Substitutions in an antibody Fv against the BEN domain of BEN domain-containing protein 3

The site on the BEN domain of human BEN domain-containing protein 3 posed a mixed chemical problem. A binder had to accommodate a helix rich in charged and amide side chains, a short loop with exposed backbone, and a neighbouring patch of valines and tyrosine.

Target sequence: VPSPYLLSDKEVREIVQQSLSVGNFAARLLVRLFPELFTAENLRLQYNHSGACNKKQLDPTRLRLIRHYVEAVYPVEKMEEVWHYECIPSIDERCRRPNRKK

Starting Fv: VH: EVQLVESGGGLVQPGRSLRLSCTASGFTFSSSIMSWVRQAPGKGLEWVAEIATKAFNYHTEYAESVKGRFTISRDDSKSIVYLQMNSLRTEDTALYYCTRVKLSVIGRRPIIAFYMDVWGKGTTVTVSS VL: DIQMTQSPSSVSASVGDRVTITCRASQSINNKLNWYQQKPGKAPKLLIYAASNLQSGVPSRFSGSGSGTDFTLTISSLQPEDFASYFCQQAYSFPYTFGGGTKVEME

Backbone model:
Amino acid sequence: VPSPYLLSDKEVREIVQQSLSVGNFAARLLVRLFPELFTAENLRLQYNHSGACNKKQLDPTRLRLIRHYVEAVYPVEKMEEVWHYECIPSIDERCRRPNRKK
Amino acid sequence: EVQLVESGGGLVQPGRSLRLSCTASGFTFSSSIMSWVRQAPGKGLEWVAEIATKAFNYHTEYAESVKGRFTISRDDSKSIVYLQMNSLRTEDTALYYCTRVKLSVIGRRPIIAFYMDVWGKGTTVTVSS
Amino acid sequence: DIQMTQSPSSVSASVGDRVTITCRASQSINNKLNWYQQKPGKAPKLLIYAASNLQSGVPSRFSGSGSGTDFTLTISSLQPEDFASYFCQQAYSFPYTFGGGTKVEME
């Protein structure tokens, strides 16, 4: 995994501490690991995890990093269920979420 | 069966050092976040330090009042967490508890919660001239 | 640091009374609030985690509610073994911080 995307131990610990759920943790990691998508230009709206529905696929290398961090926190036996049914939906929803108006 | 036993407390003069130990049993120590909480005589609870697991690269956090003077560490092969206390002050006088910090992984949408579900009985540190 | 203001500092109550203890955070901590009980000469014991979740083995007369900044611990019908001190603790950000405690004592 490229060095520019690695979070410090402090950052990871703080993000997991403040997360409400595993899906919320994955969505917070998305914002941190895809900074170019969460600018005023809202590039995130063009993306989802798979590239389906006329969208671009989120960088698979950074998605694998999100999964790596989630695996560090949760039991491996349930990881496919948690990833598929909680993390991926939360990631795609965070890409779709409207910005708050100022 | 889950048990935390602290040791290493005592009476010391200001400026001196002590090392506290906490021996764990009855659970998978290497998968548990560990912390120290202290309680001055007749006072409330004050969190002191935390050390995370290998999954978090043993990340440590400290209360501002002890940062730079105290060091938390762990030995997973022995199931022991340590608190090295240097440059002790009279305000460090307290009963020091070892705690296990649990990350909740319960339910189909595992909620994320951190809480101290197991406490030792504590070891007394008295810093007095 | 997040300050936790706990009230009252003490309450005198009788067996059978409903006792309510409040805890206020200086900023939103979502549901990241824990409650502990401490009897004289003993270590604290976890009662409630994440605002409203009852720890295994804790009697159902204990309940917790709230989110954001305002939280409540309720003992629906006080029992003799419930005379103790109670502490709230935020687990939202480091450093973890505790409320000043509430002593529940016999009237």
């Amino acid at each position: 995994v490229p060095s520019p995307y690695l979070l410090s131990d402090k950052e990871v610990r703080e993000i997991v501490q403040q997360s409400l759920s595993v899906g919320n943790f994955a969505a917070r990691l998305l914002v941190r690991l895809f900074p170019e998508l969460f600018t005023a230009e809202n590039l995130r709206l063009q993306y989802n995890h798979s590239g389906a529905c006329n969208k671009k696929q989120l960088d698979p290398t950074r998605l694998r990093l999100i999964r790596h961090y989630v695996e560090a926190v949760y039991p491996v036996e349930k990881m496919e269920e948690v990833w598929h049914y909680e993390c991926i939906p939360s990631i795609d929803e965070r890409c779709r979420r409207p910005n708050r108006k100022k | 069966e889950v048990q935390l036993v602290e040791s290493g407390g005592g009476l010391v003069q200001p400026g001196r050092s002590l090392r506290l130990s906490c021996t764990a049993s009855g659970f998978t120590f290497s998968s548990s976040i560990m912390s120290w909480v202290r309680q001055a005589p007749g006072k409330g609870l004050e969190w002191v330090a935390e050390i995370a697991t290998k999954a978090f690269n043993y990340h440590t956090e400290y209360a501002e009042s002890v940062k730079g003077r105290f060091t938390i560490s762990r030995d997973d092969s022995k199931s022991i967490v340590y608190l090295q206390m240097n440059s002790l002050r009279t305000e460090d006088t307290a009963l020091y508890y070892c705690t296990r910090v649990k990350l909740s992984v319960i339910g189909r949408r595992p909620i994320i919660a951190f809480y101290m579900d197991v406490w030792g009985k504590g070891t007394t540190v008295t810093v007095s001239s | 640091d997040i300050q936790m203001t706990q009230s009252p500092s003490s309450v005198s109550a009788s067996v059978g009374d409903r006792v309510t203890i409040t805890c206020r955070a200086s900023q939103s901590i979502n549901n990241k609030l824990n409650w502990y009980q401490q009897k004289p000469g003993k270590a604290p014991k976890l009662l409630i985690y994440a605002a409203s979740n009852l720890q295994s083995g804790v009697p159902s007369r204990f309940s917790g509610s709230g989110s954001g900044t305002d939280f409540t611990l309720t003992i629906s019908s006080l029992q003799p073994e419930d005379f103790a001190s109670y502490f709230c603790q935020q687990a939202y950000s480091f450093p973890y911080t505790f409320g000043g405690g509430t002593k529940v004592e016999m009237e």

All structures and outcomes here were computational predictions, with nothing measured. Binder residues carry H: (heavy chain) or L: (light chain), and target residues have no prefix. Numbering is sequential along each chain. The parent sequence was the best design so far, initially the starting Fv.

Trial 1. Introducing H:L103->R left predicted binding steady. In CDR-H3, leucine had rested against V73, whereas arginine hydrogen-bonded to the V73 backbone and lay against Y74. Even with a new salt bridge from H:R108 to E81, the exchange brought no net benefit and was not kept.

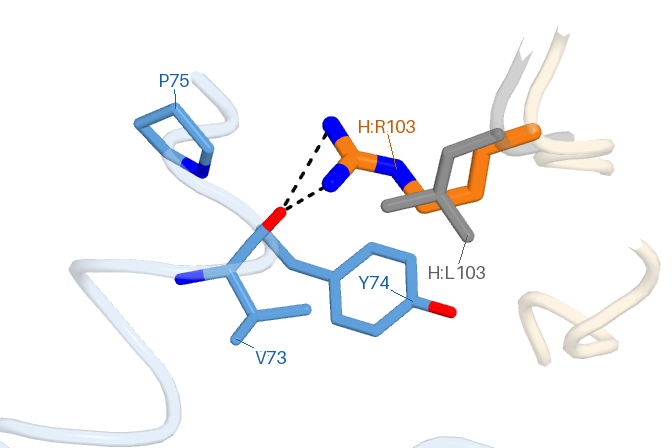
H:L103->R near V73, Y74 and P75, with the old side chain gray, the new one orange and target residues blue. Here and below, any dashes link polar atoms that lie close in one sampled model; the text follows the consensus of the predictions, so the two can differ.

Trial 2. For H:P110->V, H:I112->H and L:Y92->L together, the computed call was worse. H:V110 reached Y74 and V82, H:H112 formed several hydrogen bonds, and L:L92 added a backbone hydrogen bond to Q18. However, both backbone-to-backbone bonds, H:P110 to V22 and H:I112 to L20, disappeared. Losing that pairing may have outweighed the additions, although no substitution was isolated. The parent sequence stood.

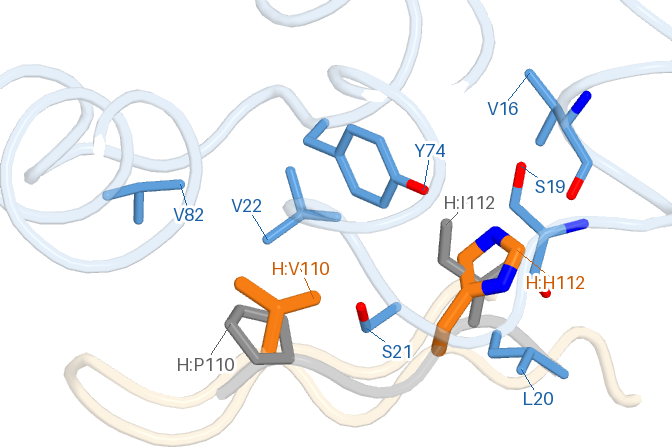
H:I112->H and H:P110->V among V16, L20, V22, Y74 and V82.

Trial 3. Versus the parent sequence, H:R109->N was predicted to be an equally good binder. This CDR-H3 arginine had only grazed E86. Asparagine hydrogen-bonded to S21, but L:K32 lost its bond to the Q17 backbone, possibly offsetting the gain. Arginine stayed.

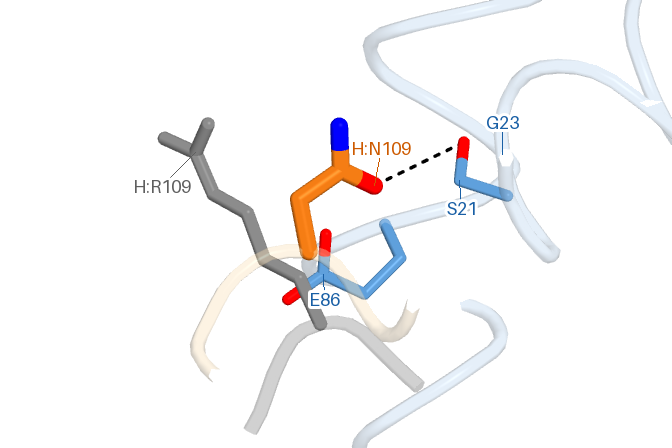
H:R109->N with S21, G23 and E86.

Trial 4. Introduced into CDR-L3, L:F94->E conserved the predicted affinity. Aromatic packing against R13 gave way to a salt bridge with K10, but the carboxylate also sat near E14. On this helix of mixed charge, attraction plausibly balanced repulsion and lost packing. The substitution was dropped.

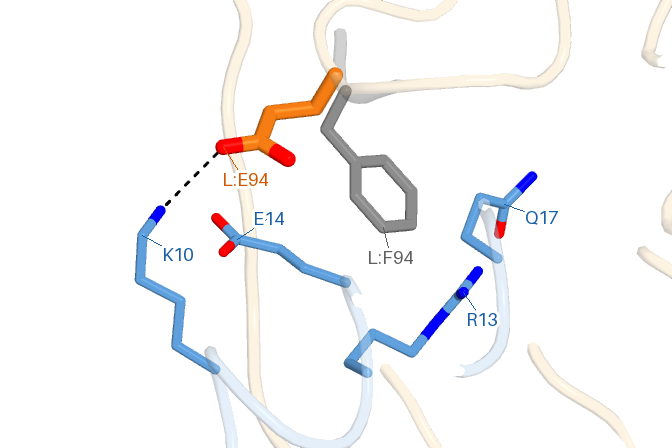
L:F94->E beside K10, R13, E14 and Q17.

Trial 5. Binding was modelled for H:I111->L, H:I112->F and L:A91->Y, and the result was a large loss relative to the parent sequence. Previously H:I111 had skimmed L20 and S21, H:I112 had nestled among V16, S21, V22 and Y74, and the L:A91 backbone had bonded to Q17. The variant could not be placed reliably, so contacts could not explain the loss. None of the three was kept.

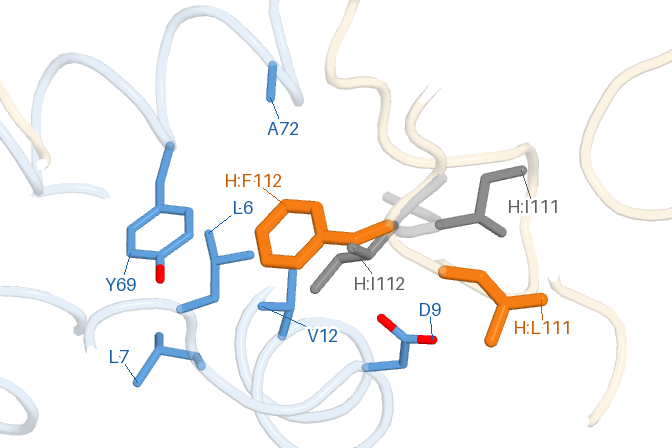
H:I112->F and H:I111->L, with the old binder laid onto the new pose, near L6, L7, D9, V12, Y69 and A72.

Trial 6. The variant with H:P110->G, H:I111->N and L:Y96->W showed better predicted binding. Glycine gave up packing against V22 but preserved the backbone bond, asparagine remained peripheral, and tryptophan still hydrogen-bonded to Q17. Nearby, L:F94 gained packing against Q17 and the L:Y92 backbone bonded to Q18, while H:F56 lost contacts. A better-seated CDR-L3 was one possible explanation, but no single substitution could be credited. All three entered the parent sequence.

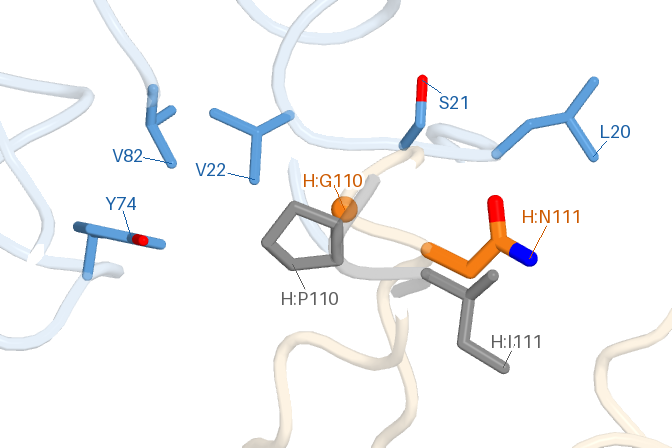
H:P110->G and H:I111->N alongside L20, S21, V22, Y74 and V82.

Trial 7. Introducing H:I112->F alone gave far looser predicted binding. Isoleucine had lain against S21 and V22 while pairing with the L20 backbone. With phenylalanine, no trustworthy binding arrangement emerged. A rigid ring was probably too bulky here, which could also have contributed to trial 5. Isoleucine was retained.

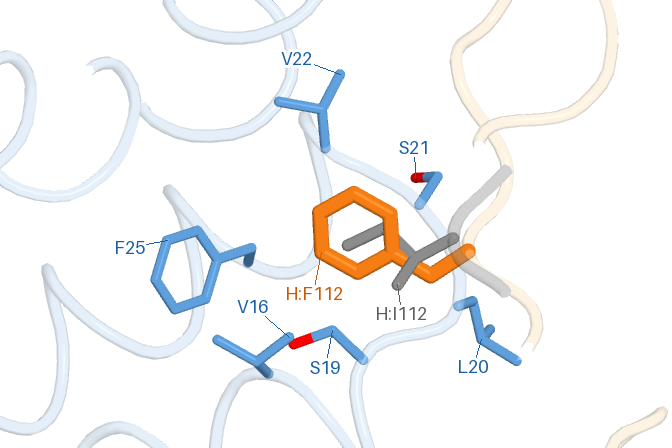
H:I112->F with V16, S19, L20, S21, V22 and F25.

Trial 8. For H:V105->P, H:I112->F and L:F94->L, the computed call was far worse. H:F112 touched a broad set of residues, but H:G110 lost its backbone bond to V22. Proline largely surrendered valine's contacts with V22 and Y74, and L:L94 scarcely reached Q17, where phenylalanine had covered both R13 and Q17. Any of these changes might have mattered, and the set was discarded.

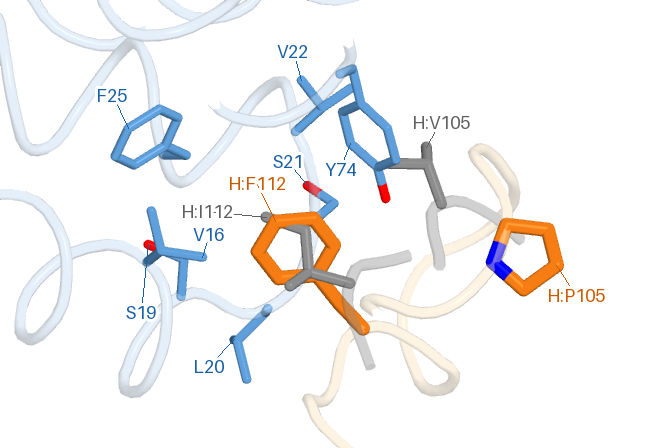
H:I112->F and H:V105->P near V16, L20, V22, F25 and Y74.

Trial 9. Versus the parent sequence, H:N111->L was predicted to be the stronger binder. Asparagine had hardly engaged L20 or S21, whereas leucine packed against L20, and H:F56 regained contact with V12. Covering one nonpolar side chain with another likely supplied the benefit. H:L111 was carried forward.

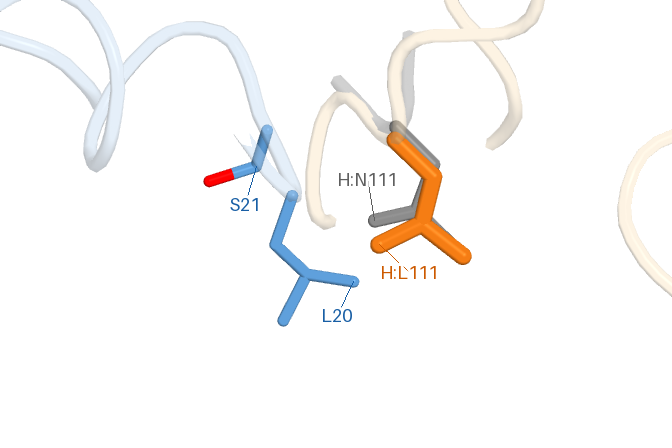
H:N111->L next to L20 and S21.

Trial 10. Introduced alone, L:F94->L severely compromised the predicted affinity. The ring had lain against R13 and Q17, but leucine only brushed them, and L:W96 lost its hydrogen bond to Q17. Leucine apparently offered neither a broad flat face nor the compensating salt bridge that glutamate had made in the earlier background of trial 4. Phenylalanine stayed.

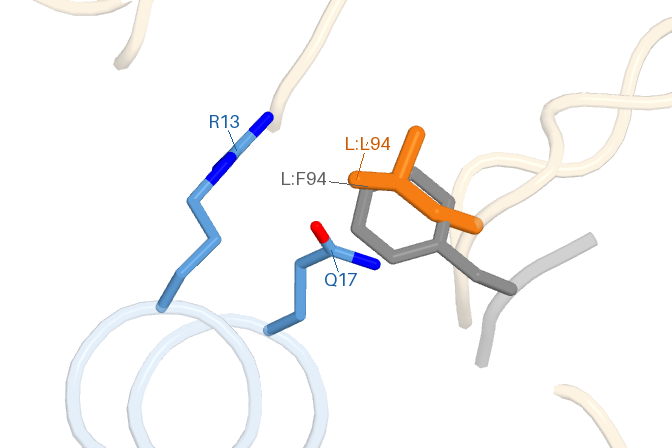
L:F94->L beside R13 and Q17.

Trial 11. Binding was modelled for H:V105->S, and the result was parity with the parent sequence. Valine had contacted V22 and Y74, while serine found no lasting partner. Its CDR-H3 neighbours H:L103 and H:S104 picked up contacts with Y74, perhaps compensating. The parent sequence was unchanged.

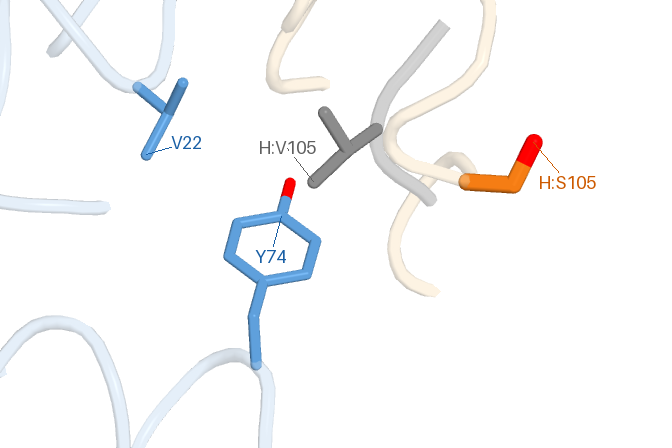
H:V105->S near V22 and Y74.

Trial 12. The H:L111->S variant showed poorer predicted binding. Serine replaced packing against L20 with a hydrogen bond to its backbone. In line with trial 9, nonpolar cover seemed worth more here than a polar bond competing with water. Leucine was retained.

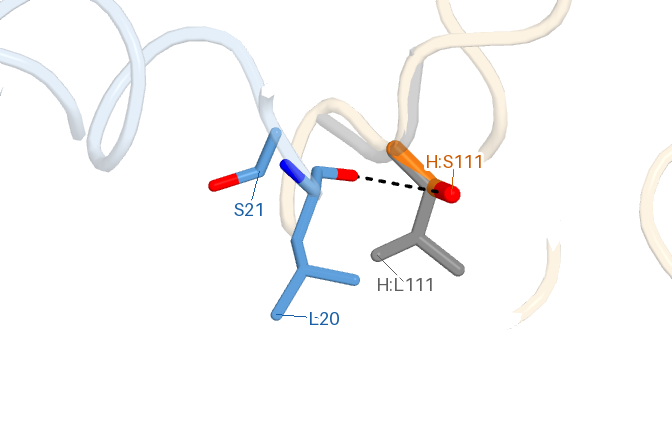
H:L111->S with L20 and S21.

Trial 13. Introducing H:N57->R, L:N30->T and L:A91->H gave far looser predicted binding. In CDR-H2, arginine added a salt bridge to the existing D9 contact. In CDR-L1, however, threonine lost asparagine's hydrogen bond to the Q18 backbone, and elsewhere H:L111 came away from L20. Histidine, like alanine, hardly met Q17. These contacts did not clearly explain so large a loss, and the set was rejected.

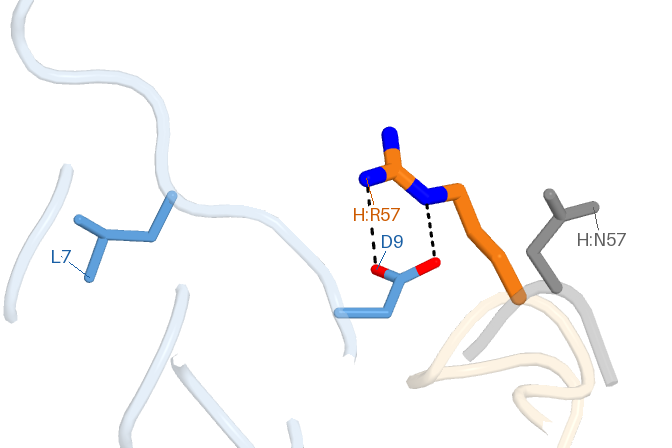
H:N57->R near L7 and D9.

Trial 14. For H:G110->F, the computed call was slightly better. The backbone bond to V22 survived, and the ring settled against V22, Y74, V82 and E86. Valine had reached much of this patch in trial 2, but in a variant lacking the backbone pairing. Added packing therefore seemed useful when that pairing held. H:F110 joined the parent sequence.

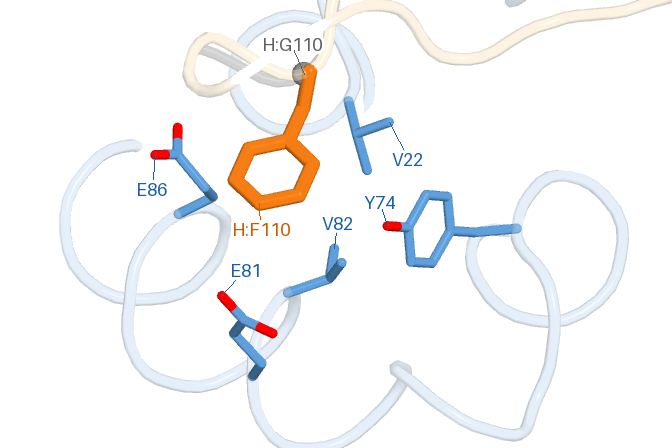
H:G110->F among V22, Y74, E81, V82 and E86.

Trial 15. Versus the parent sequence, H:I112->M was predicted to be the weaker binder. Methionine kept the contacts with V16, S21 and V22 and the backbone bond to L20, but H:F110 lost Y74 and H:L103 lost V73. The longer, more flexible side chain may have unsettled the surrounding loop. Isoleucine stayed.

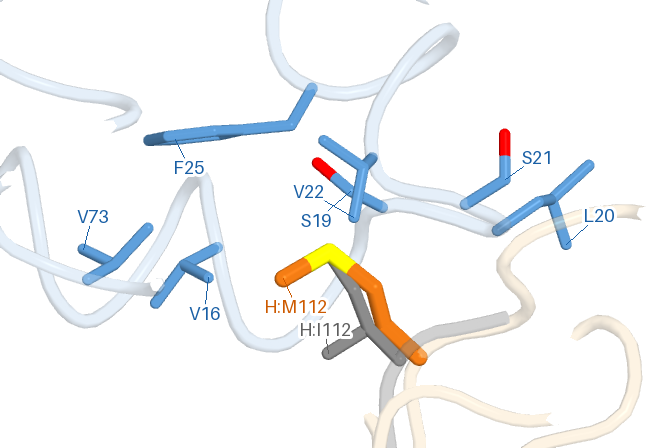
H:I112->M among V16, L20, S21, V22 and V73.

The best design came from trial 14 and was predicted to bind far better than the start. Its net substitutions were H:P110->F, H:I111->L and L:Y96->W.

Final Fv: VH: EVQLVESGGGLVQPGRSLRLSCTASGFTFSSSIMSWVRQAPGKGLEWVAEIATKAFNYHTEYAESVKGRFTISRDDSKSIVYLQMNSLRTEDTALYYCTRVKLSVIGRRFLIAFYMDVWGKGTTVTVSS VL: DIQMTQSPSSVSASVGDRVTITCRASQSINNKLNWYQQKPGKAPKLLIYAASNLQSGVPSRFSGSGSGTDFTLTISSLQPEDFASYFCQQAYSFPWTFGGGTKVEME

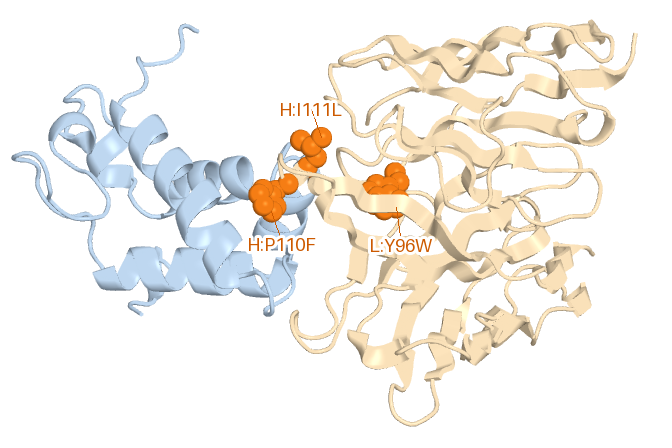
The final complex, with the target pale blue, the binder pale orange and side chains that differ from the start as orange spheres.

Overall, the predictions favored a CDR-H3 that paired its backbone with V22 and L20 through H:110 and H:112. They preferred isoleucine at H:112, leucine at H:111 to cover L20 and, by a small margin, phenylalanine at H:110. Along the polar helix, they favored an aromatic face at L:94 against R13 and Q17, with a hydrogen-bonding aromatic at L:96. The salt bridges from H:E50 to R13 and H:E61 to K10, and the packing of H:F114, were present in the best design, but those positions were never varied.

The predictions argued against phenylalanine or methionine at H:112, small polar residues at H:111, and leucine at L:94. Histidine at H:112 and bulky residues at L:91 remained suspect, having been tried only in combinations. H:103, H:105 and H:109 each tolerated a substitution, and a new hydrogen bond or salt bridge was not in itself enough to improve predicted binding.